Our target is a DUF2378 family protein from a Bacteroidota bacterium.

Target sequence: MEVKGTSVRSVIEFIDKFYPTRKQEWINALPAESKKIMTGFLFTNNWYPIKESLIIPMQTISKIFFGGDDVKTARTMGQYSADVALGGVYRFFIKFGSPQYIIERGSKVFATYFQPSELIVINSEKNGIVVHLTIFPESATILEENIAGWMERALEKSGCKNVKATITRSIAKGDKITEFVIRWD

Starting minibinder sequence: MTLREEFLAILRAIKARIFRDNPNLSEEARADVSEMASDLMAQVREMTEEELEETKRKKKWIFKIFLKDY

Here is the predicted structure of the unmutated complex.
Amino acid sequence: MEVKGTSVRSVIEFIDKFYPTRKQEWINALPAESKKIMTGFLFTNNWYPIKESLIIPMQTISKIFFGGDDVKTARTMGQYSADVALGGVYRFFIKFGSPQYIIERGSKVFATYFQPSELIVINSEKNGIVVHLTIFPESATILEENIAGWMERALEKSGCKNVKATITRSIAKGDKITEFVIRWD
Amino acid sequence: MTLREEFLAILRAIKARIFRDNPNLSEEARADVSEMASDLMAQVREMTEEELEETKRKKKWIFKIFLKDY
Repeated sequence: MEVKGTSVRSVIEFIDKFYPTRKQEWINALPAESKKIMTGFLFTNNWYPIKESLIIPMQTISKIFFGGDDVKTARTMGQYSADVALGGVYRFFIKFGSPQYIIERGSKVFATYFQPSELIVINSEKNGIVVHLTIFPESATILEENIAGWMERALEKSGCKNVKATITRSIAKGDKITEFVIRWD
Repeated sequence: MTLREEFLAILRAIKARIFRDNPNLSEEARADVSEMASDLMAQVREMTEEELEETKRKKKWIFKIFLKDY
């Protein structure tokens, strides 16, 4: 399974933003293949192995900077990624668009960042959305929680209040799909 | 102007402002902006007057910003 170089760069940018003086500590803790990727030249349109380029680097951030709390790490990084992606050029459209449209569009573009993958909206209501990750063969808890954090923040930026994304089924835990249940007021 | 026409004008104004303020957007980013504008305009064309009125109440700050320019 592979991830787009833009997502790999986003991990590095998170460290540069919030832990700039401790970046070398993170690099030194990475296994050899992850270290090679994170210190080498990144081509944003290339595909990289998801375990070495995303999962392990994020778990290492968790260990060093978040006391090993993978869920908090993943949610925080997902929220930051949504802030970056949706805070610039798209900021007026995200306020204009419905919460349902924002998540549906995110689901349609998901495969441009992860391959093979499929993220689909199953149910859409006035104050809730159910989303399934149906193809994600190398899933991990930290990736699933990162996606949940991104969706929570995206809906907050669209104007939703008290957004809660809950993972109720998980490929990482042995289920056939991952189910995100998103609710807001 | 009808409320529907106001919504469509706002969406066109948002798109125009994005391109004016970001002249160096990649072809991919420009296509994405145009697609979002088109999708939202299609939604506006399908909305009832009641839905449009409710949306205007909830998003009145955006009308203030963009209808002033058009």

Every structure and binding outcome here is predicted by computation, and none is measured.

The first trial makes four swaps in the binder: Leu40→Phe, Gln43→Tyr, Lys59→Tyr and Phe66→Val. Leu40 rests on the target's Phe93 and Tyr101, Gln43 grazes its Ser98 and Tyr101, and Phe66 meets its Phe92. Lys59 touches target Lys95 and Phe96 and hydrogen-bonds to the Lys95 backbone. Versus the starting design, our incumbent, this variant is predicted to bind worse. It has no reliable pose, and we cannot single out a culprit.

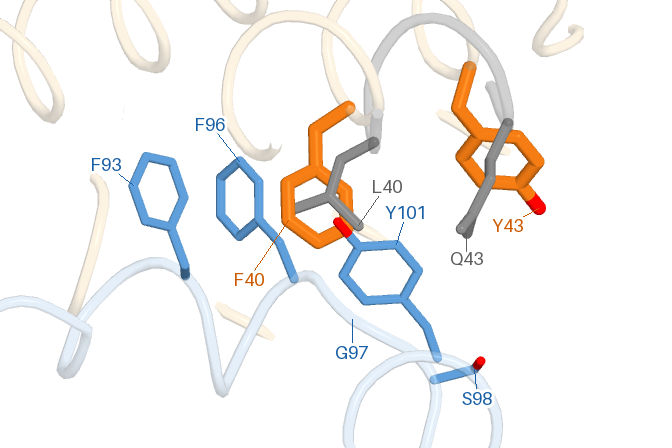
Binder swaps Leu40→Phe and Gln43→Tyr, with old side chains in gray and new in orange, near target Phe93, Phe96 and Tyr101 in blue. Each close-up shows one of several predicted models, with close polar atoms joined by dashes; a bond that most other predictions lack is treated as absent in the text.

Next comes Ile62→Met, in the binder's fourth helix, where isoleucine touches target Lys95 and Phe96. The swap is roughly neutral for predicted affinity, so the incumbent stays. Methionine keeps only Phe96, which also gains binder Leu40 as a neighbour and loses binder Ile10. These small shifts may cancel out.

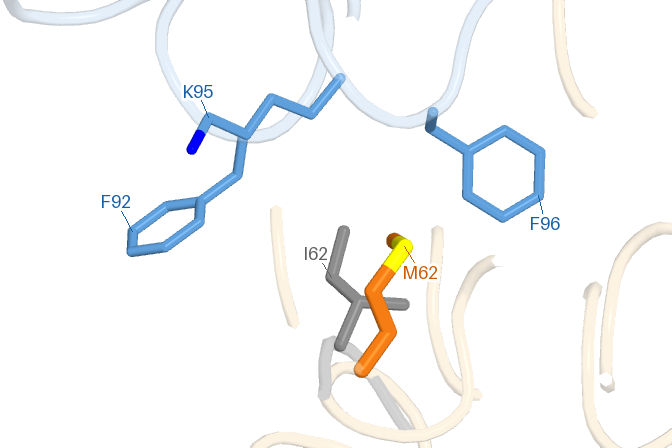
Binder Ile62→Met beside target Phe92, Lys95 and Phe96.

In the first helix we try Ile14→Val, where isoleucine lies against target Phe92 and Phe93. The predicted binding outlook is far better, and this becomes the incumbent. Valine still touches both rings. Around it, binder Ile10 shifts from target Phe96 to Phe92, binder Ile62 also reaches Phe92, and binder Leu40 picks up Phe96, while binder Lys59 stops leaning on target Lys95. Trimming one carbon plausibly lets the helices settle more comfortably around the target's aromatic side chains.

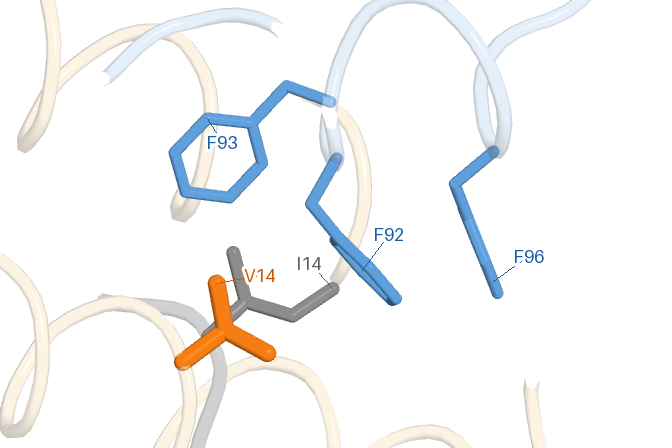
Binder Ile14→Val with target Phe92, Phe93 and Phe96.

Leu25→Trp changes a binder loop residue that only brushes target Val89. The affinity prediction is a decline from the incumbent. Tryptophan makes fuller contact with Val89, so the contacts don't explain the loss. Perhaps the loop pays a price for accommodating so large a ring.

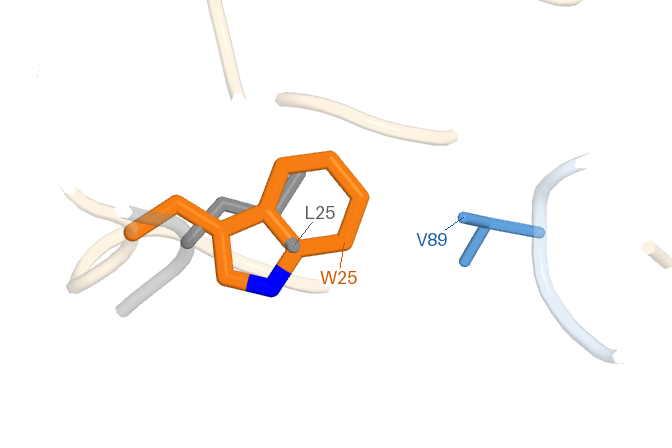
Binder Leu25→Trp next to target Val89.

Now we combine Lys15→Gln, Asp32→Glu, Asp39→Tyr and Ile62→Asn. Lys15 grazes target Phe93, and Ile62 touches target Phe92. Asp32 and Asp39 sit against and hydrogen-bond to target Tyr90 and Tyr101 respectively, and Asp32 also forms a salt bridge with target Arg105. Compared with the incumbent, the combination is expected to bind far worse. No dependable pose emerges. Disturbing both tyrosine partners while making a hydrophobic contact polar could be responsible, but the effects can't be separated.

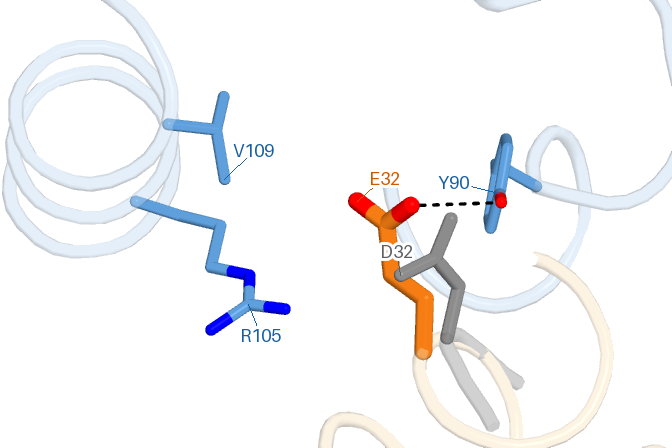
Binder Asp32→Glu with target Tyr90, Arg105 and Val109.

The next trial groups Val14→Ile, Met36→Trp, Ala37→Trp and Phe66→Ile. Val14 touches the target's Phe92 and Phe93, Met36 spans its Tyr90, Phe93 and Arg105, and Ala37 meets its Phe93. Binder Phe66 now has no steady partner. These swaps sharply reduce predicted affinity, and the binder's placement becomes uncertain. Two tryptophans may overcrowd Phe93, though the trial also undoes the helpful valine.

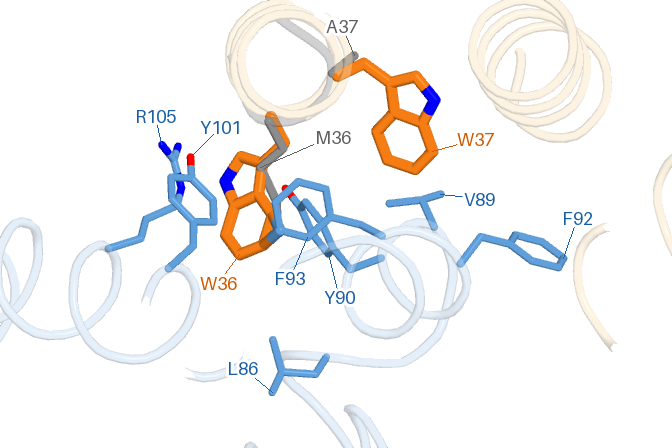
Binder Met36→Trp and Ala37→Trp among target residues including Tyr90, Phe93, Tyr101 and Arg105.

Consider Leu25→Met, Asp32→Leu, Val33→Ala and Phe66→Leu together. Leu25 brushes target Val89, Asp32 bonds with target Tyr90 and Arg105, Val33 touches target Phe93, and Phe66 has no lasting contact. The computed outlook for binding is about neutral, and we keep the incumbent. Positions 25 and 66 behave as before. Leu32 loses the hydrogen bond and salt bridge, but it and Ala33 both lie against Tyr90, which now hydrogen-bonds to the backbone of binder Ala29. The new interactions may offset the lost ones.

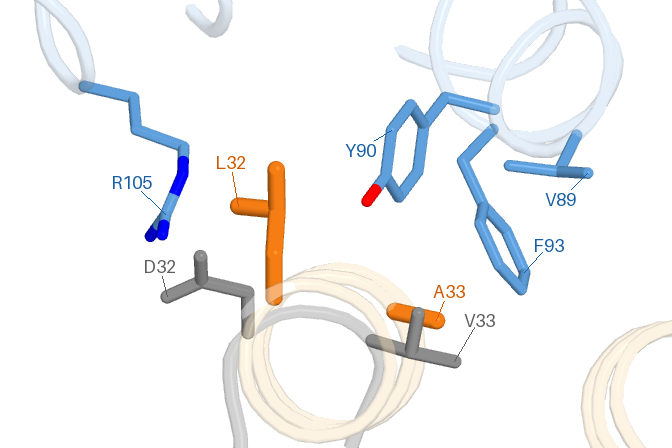
Binder Asp32→Leu and Val33→Ala with target Val89, Tyr90, Phe93 and Arg105.

Ala37→Pro changes a second-helix residue facing target Phe93. For affinity, the prediction shows no real departure from the incumbent, so alanine stays. Proline keeps that contact, while binder Leu11, Val33 and Leu40 lose theirs with Phe93. In exchange, binder Leu25 settles on target Val89, and binder Glu28 touches target Tyr113 and forms a salt bridge with target Lys4. Proline often bends helices, and here it may redistribute contacts at little net cost.

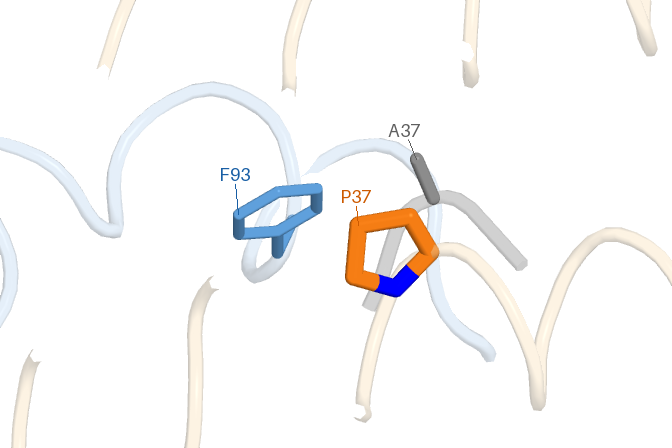
Binder Ala37→Pro facing target Phe93.

On the same helix, Glu35→Phe replaces a salt-bridge partner of target Arg105. Against the incumbent, it is modelled to bind worse. The new ring lies against the arginine but cannot pair with its positive charge, which suggests that charge matters more here than added surface.

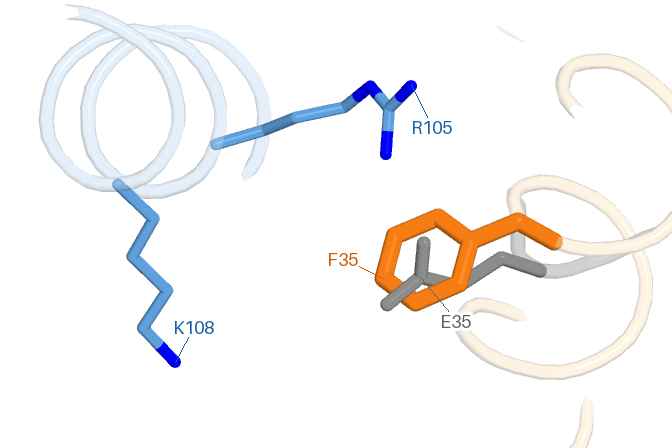
Binder Glu35→Phe near target Arg105 and Lys108.

Back in the first helix, Ile10→Leu alters a contact with target Phe92. The swap leaves predicted affinity about where it was and is not adopted. Leucine reaches the same ring, although binder Leu11 loses touch with target Phe93. Either hydrophobic shape appears adequate at position 10.

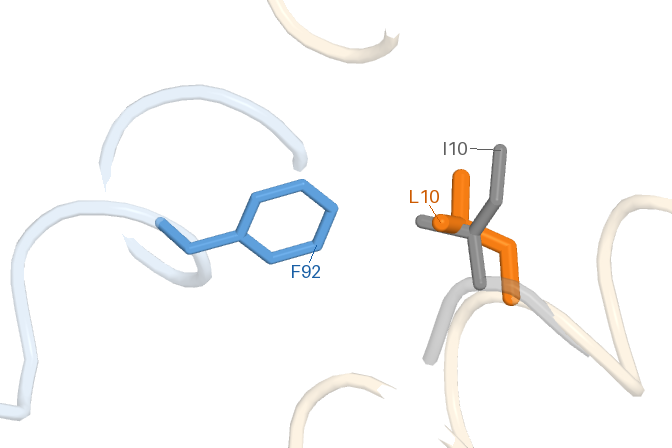
Binder Ile10→Leu beside target Phe92.

Gln43→Val changes a second-helix residue that only skims target Tyr101. The predicted outlook for binding is strongly negative, with no trustworthy pose. So faint a contact doesn't explain so large a drop. Valine branches close to the backbone and suits helices less well than glutamine, so the damage may be to the binder's own structure.

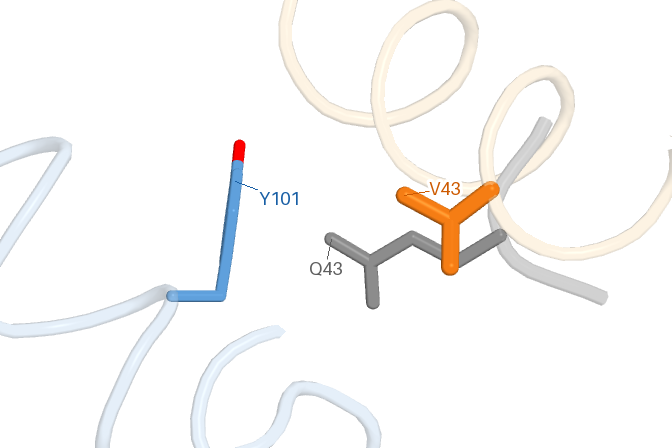
Binder Gln43→Val near target Tyr101.

With Leu40→Lys, we change a binder side chain nestled among target Phe93, Phe96 and Tyr101. Computed affinity declines from the incumbent's. Lysine keeps those contacts and adds a hydrogen bond to the Phe96 backbone, and binder Leu25 settles on target Val89. However, binder Val33 loses target Phe93, and binder Lys59 loses target Phe96. Those losses, or the cost of sheltering a positive charge here, may outweigh the new bond.

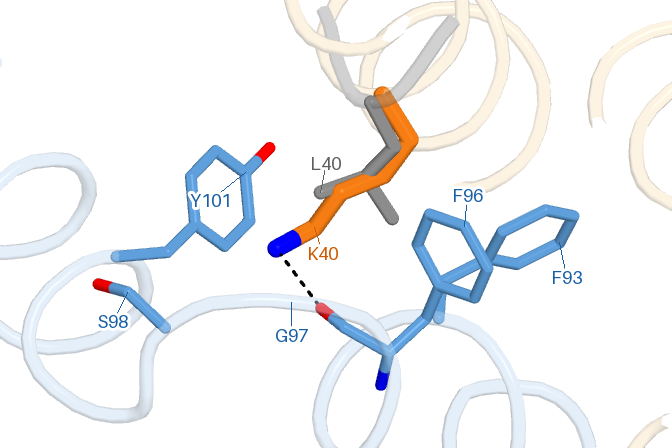
Binder Leu40→Lys with target residues including Phe93, Phe96 and Tyr101.

Asp32→Asn removes the charge from the binder residue that hydrogen-bonds to target Tyr90 and forms a salt bridge with target Arg105. Versus the incumbent, it is predicted to bind better, and we carry it forward. Asparagine still touches and hydrogen-bonds to Tyr90, and now hydrogen-bonds to Arg105 as well. A neutral amide is generally easier to take out of water than a carboxylate, so it may hold both partners at lower cost.

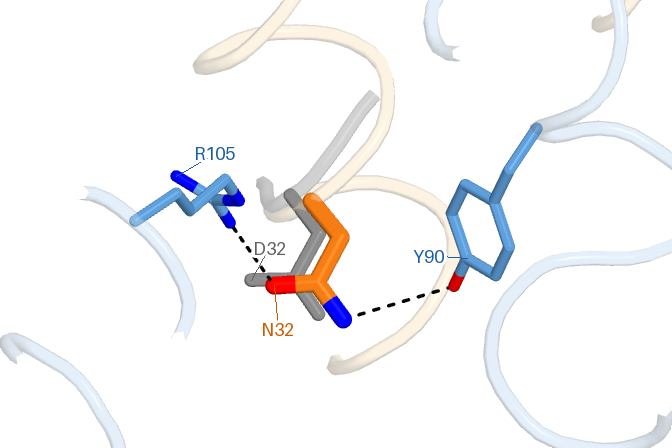
Binder Asp32→Asn with target Tyr90 and Arg105.

Leu11→Ala shortens a first-helix side chain that rests on target Phe93 and Phe96. The swap greatly reduces expected affinity. Alanine makes no steady contact with the target, and binder Leu40 also loses target Tyr101. Leucine's reach probably fills a space beside the phenylalanines that a methyl group leaves empty.

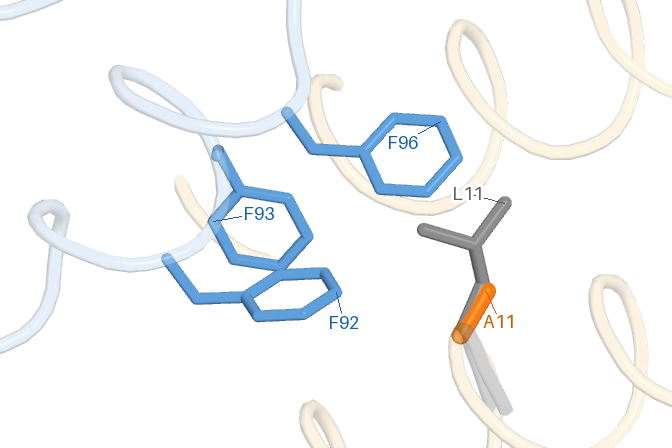
Binder Leu11→Ala with target Phe92, Phe93 and Phe96.

Now take Glu6→Arg, Phe7→Ile, Leu40→Glu and Phe66→Lys together. Binder Glu6 and Phe66 have no steady target partners, Phe7 touches target Phe96, and Leu40 touches target Phe93, Phe96 and Tyr101. The modelled binding outlook is positive, and all four swaps enter the incumbent. Ile7 and Glu40 keep their predecessors' contacts, while Arg6 and Lys66 make no lasting ones. Elsewhere, binder Leu11 gains target Phe92, binder Thr55 gains target Phe96, and binder Val33 moves from target Phe93 to Val89. That repacking may account for the gain, but no single swap can take the credit.

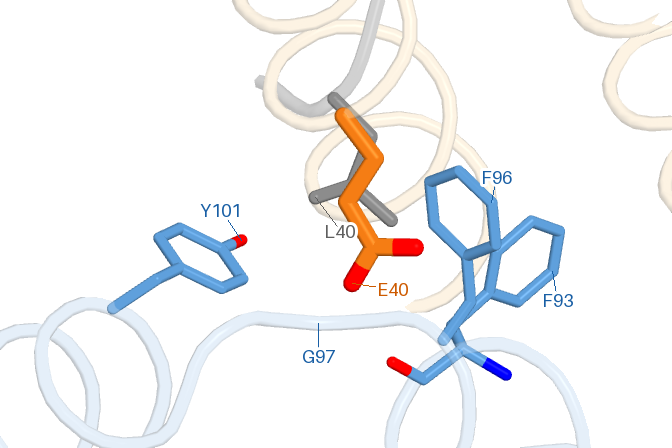
Binder Leu40→Glu with target Phe93, Phe96, Gly97 and Tyr101.

Glu35→Asp shortens the binder acid that lies against target Arg105 and pairs with its charge. Predicted affinity is about level with the incumbent's, so glutamate stays. Aspartate gives up the packing but holds the salt bridge. Together with the phenylalanine result, this suggests that negative charge counts for more than length here.

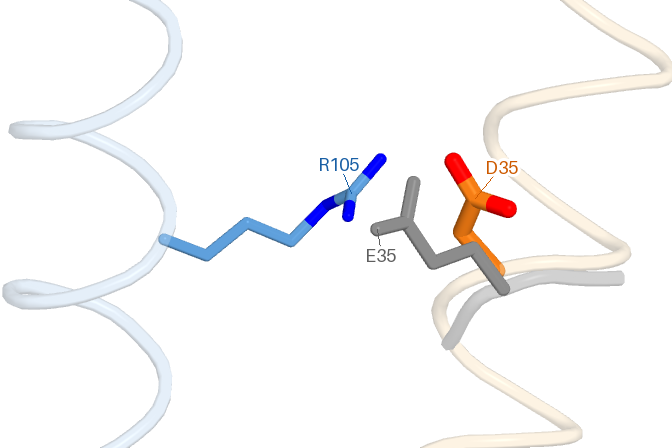
Binder Glu35→Asp beside target Arg105.

Ala37→Leu enlarges the small binder side chain that meets target Phe93. Relative to the incumbent, it is predicted to bind far worse, and no reliable pose is found. Limited space is the likely reason: compact proline is tolerated here, whereas leucine alone and tryptophan in a group both come with large drops.

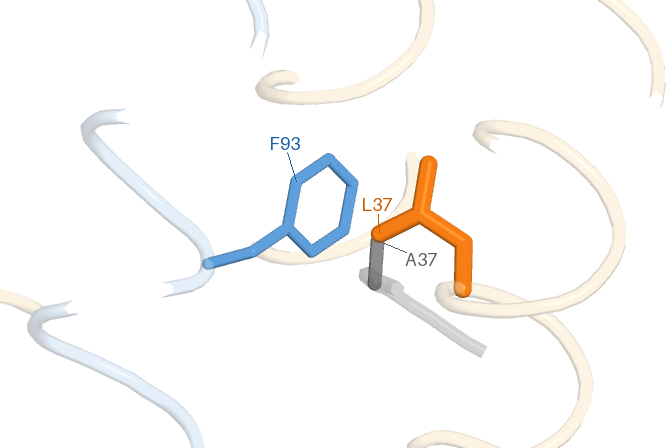
Binder Ala37→Leu facing target Phe93.

The best design overall therefore carries Glu6→Arg, Phe7→Ile, Ile14→Val, Asp32→Asn, Leu40→Glu and Phe66→Lys. It is predicted to bind far better than the starting design, and its interface is modelled with confidence.

Final sequence: MTLRERILAILRAVKARIFRDNPNLSEEARANVSEMASDEMAQVREMTEEELEETKRKKKWIFKIKLKDY

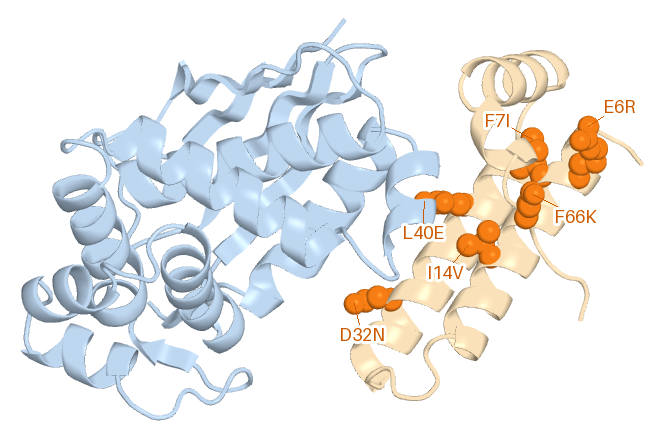
The whole final complex, with the target in pale blue, the binder in pale orange and side chains that differ from the start as orange spheres.

So what does this target want? The predictions favor closely fitted hydrophobic side chains around its Phe92, Phe93 and Phe96. In the binder, that means leucine's reach at position 11, valine rather than isoleucine at 14, and something compact at 37, while position 10 accepts isoleucine or leucine. Binder Ile7, Ile18, Met36, Trp61 and Ile62 help cover the same rings, though their individual needs are less well tested.

Beside that patch, the predictions favor polar partners: asparagine at binder position 32 for target Tyr90 and Arg105, and an acid at 35 for the same arginine. Binder Asp39 supplies a hydrogen bond to target Tyr101, but is never swapped alone. Binder position 40 accommodates leucine or, at least with its companion swaps, glutamate.

The predictions argue against giving the binder alanine at 11, tryptophan at 25, phenylalanine at 35, bulk at 37, lysine at 40 or valine at 43. Overall, they favor matching size and charge to each site over simply adding contacts.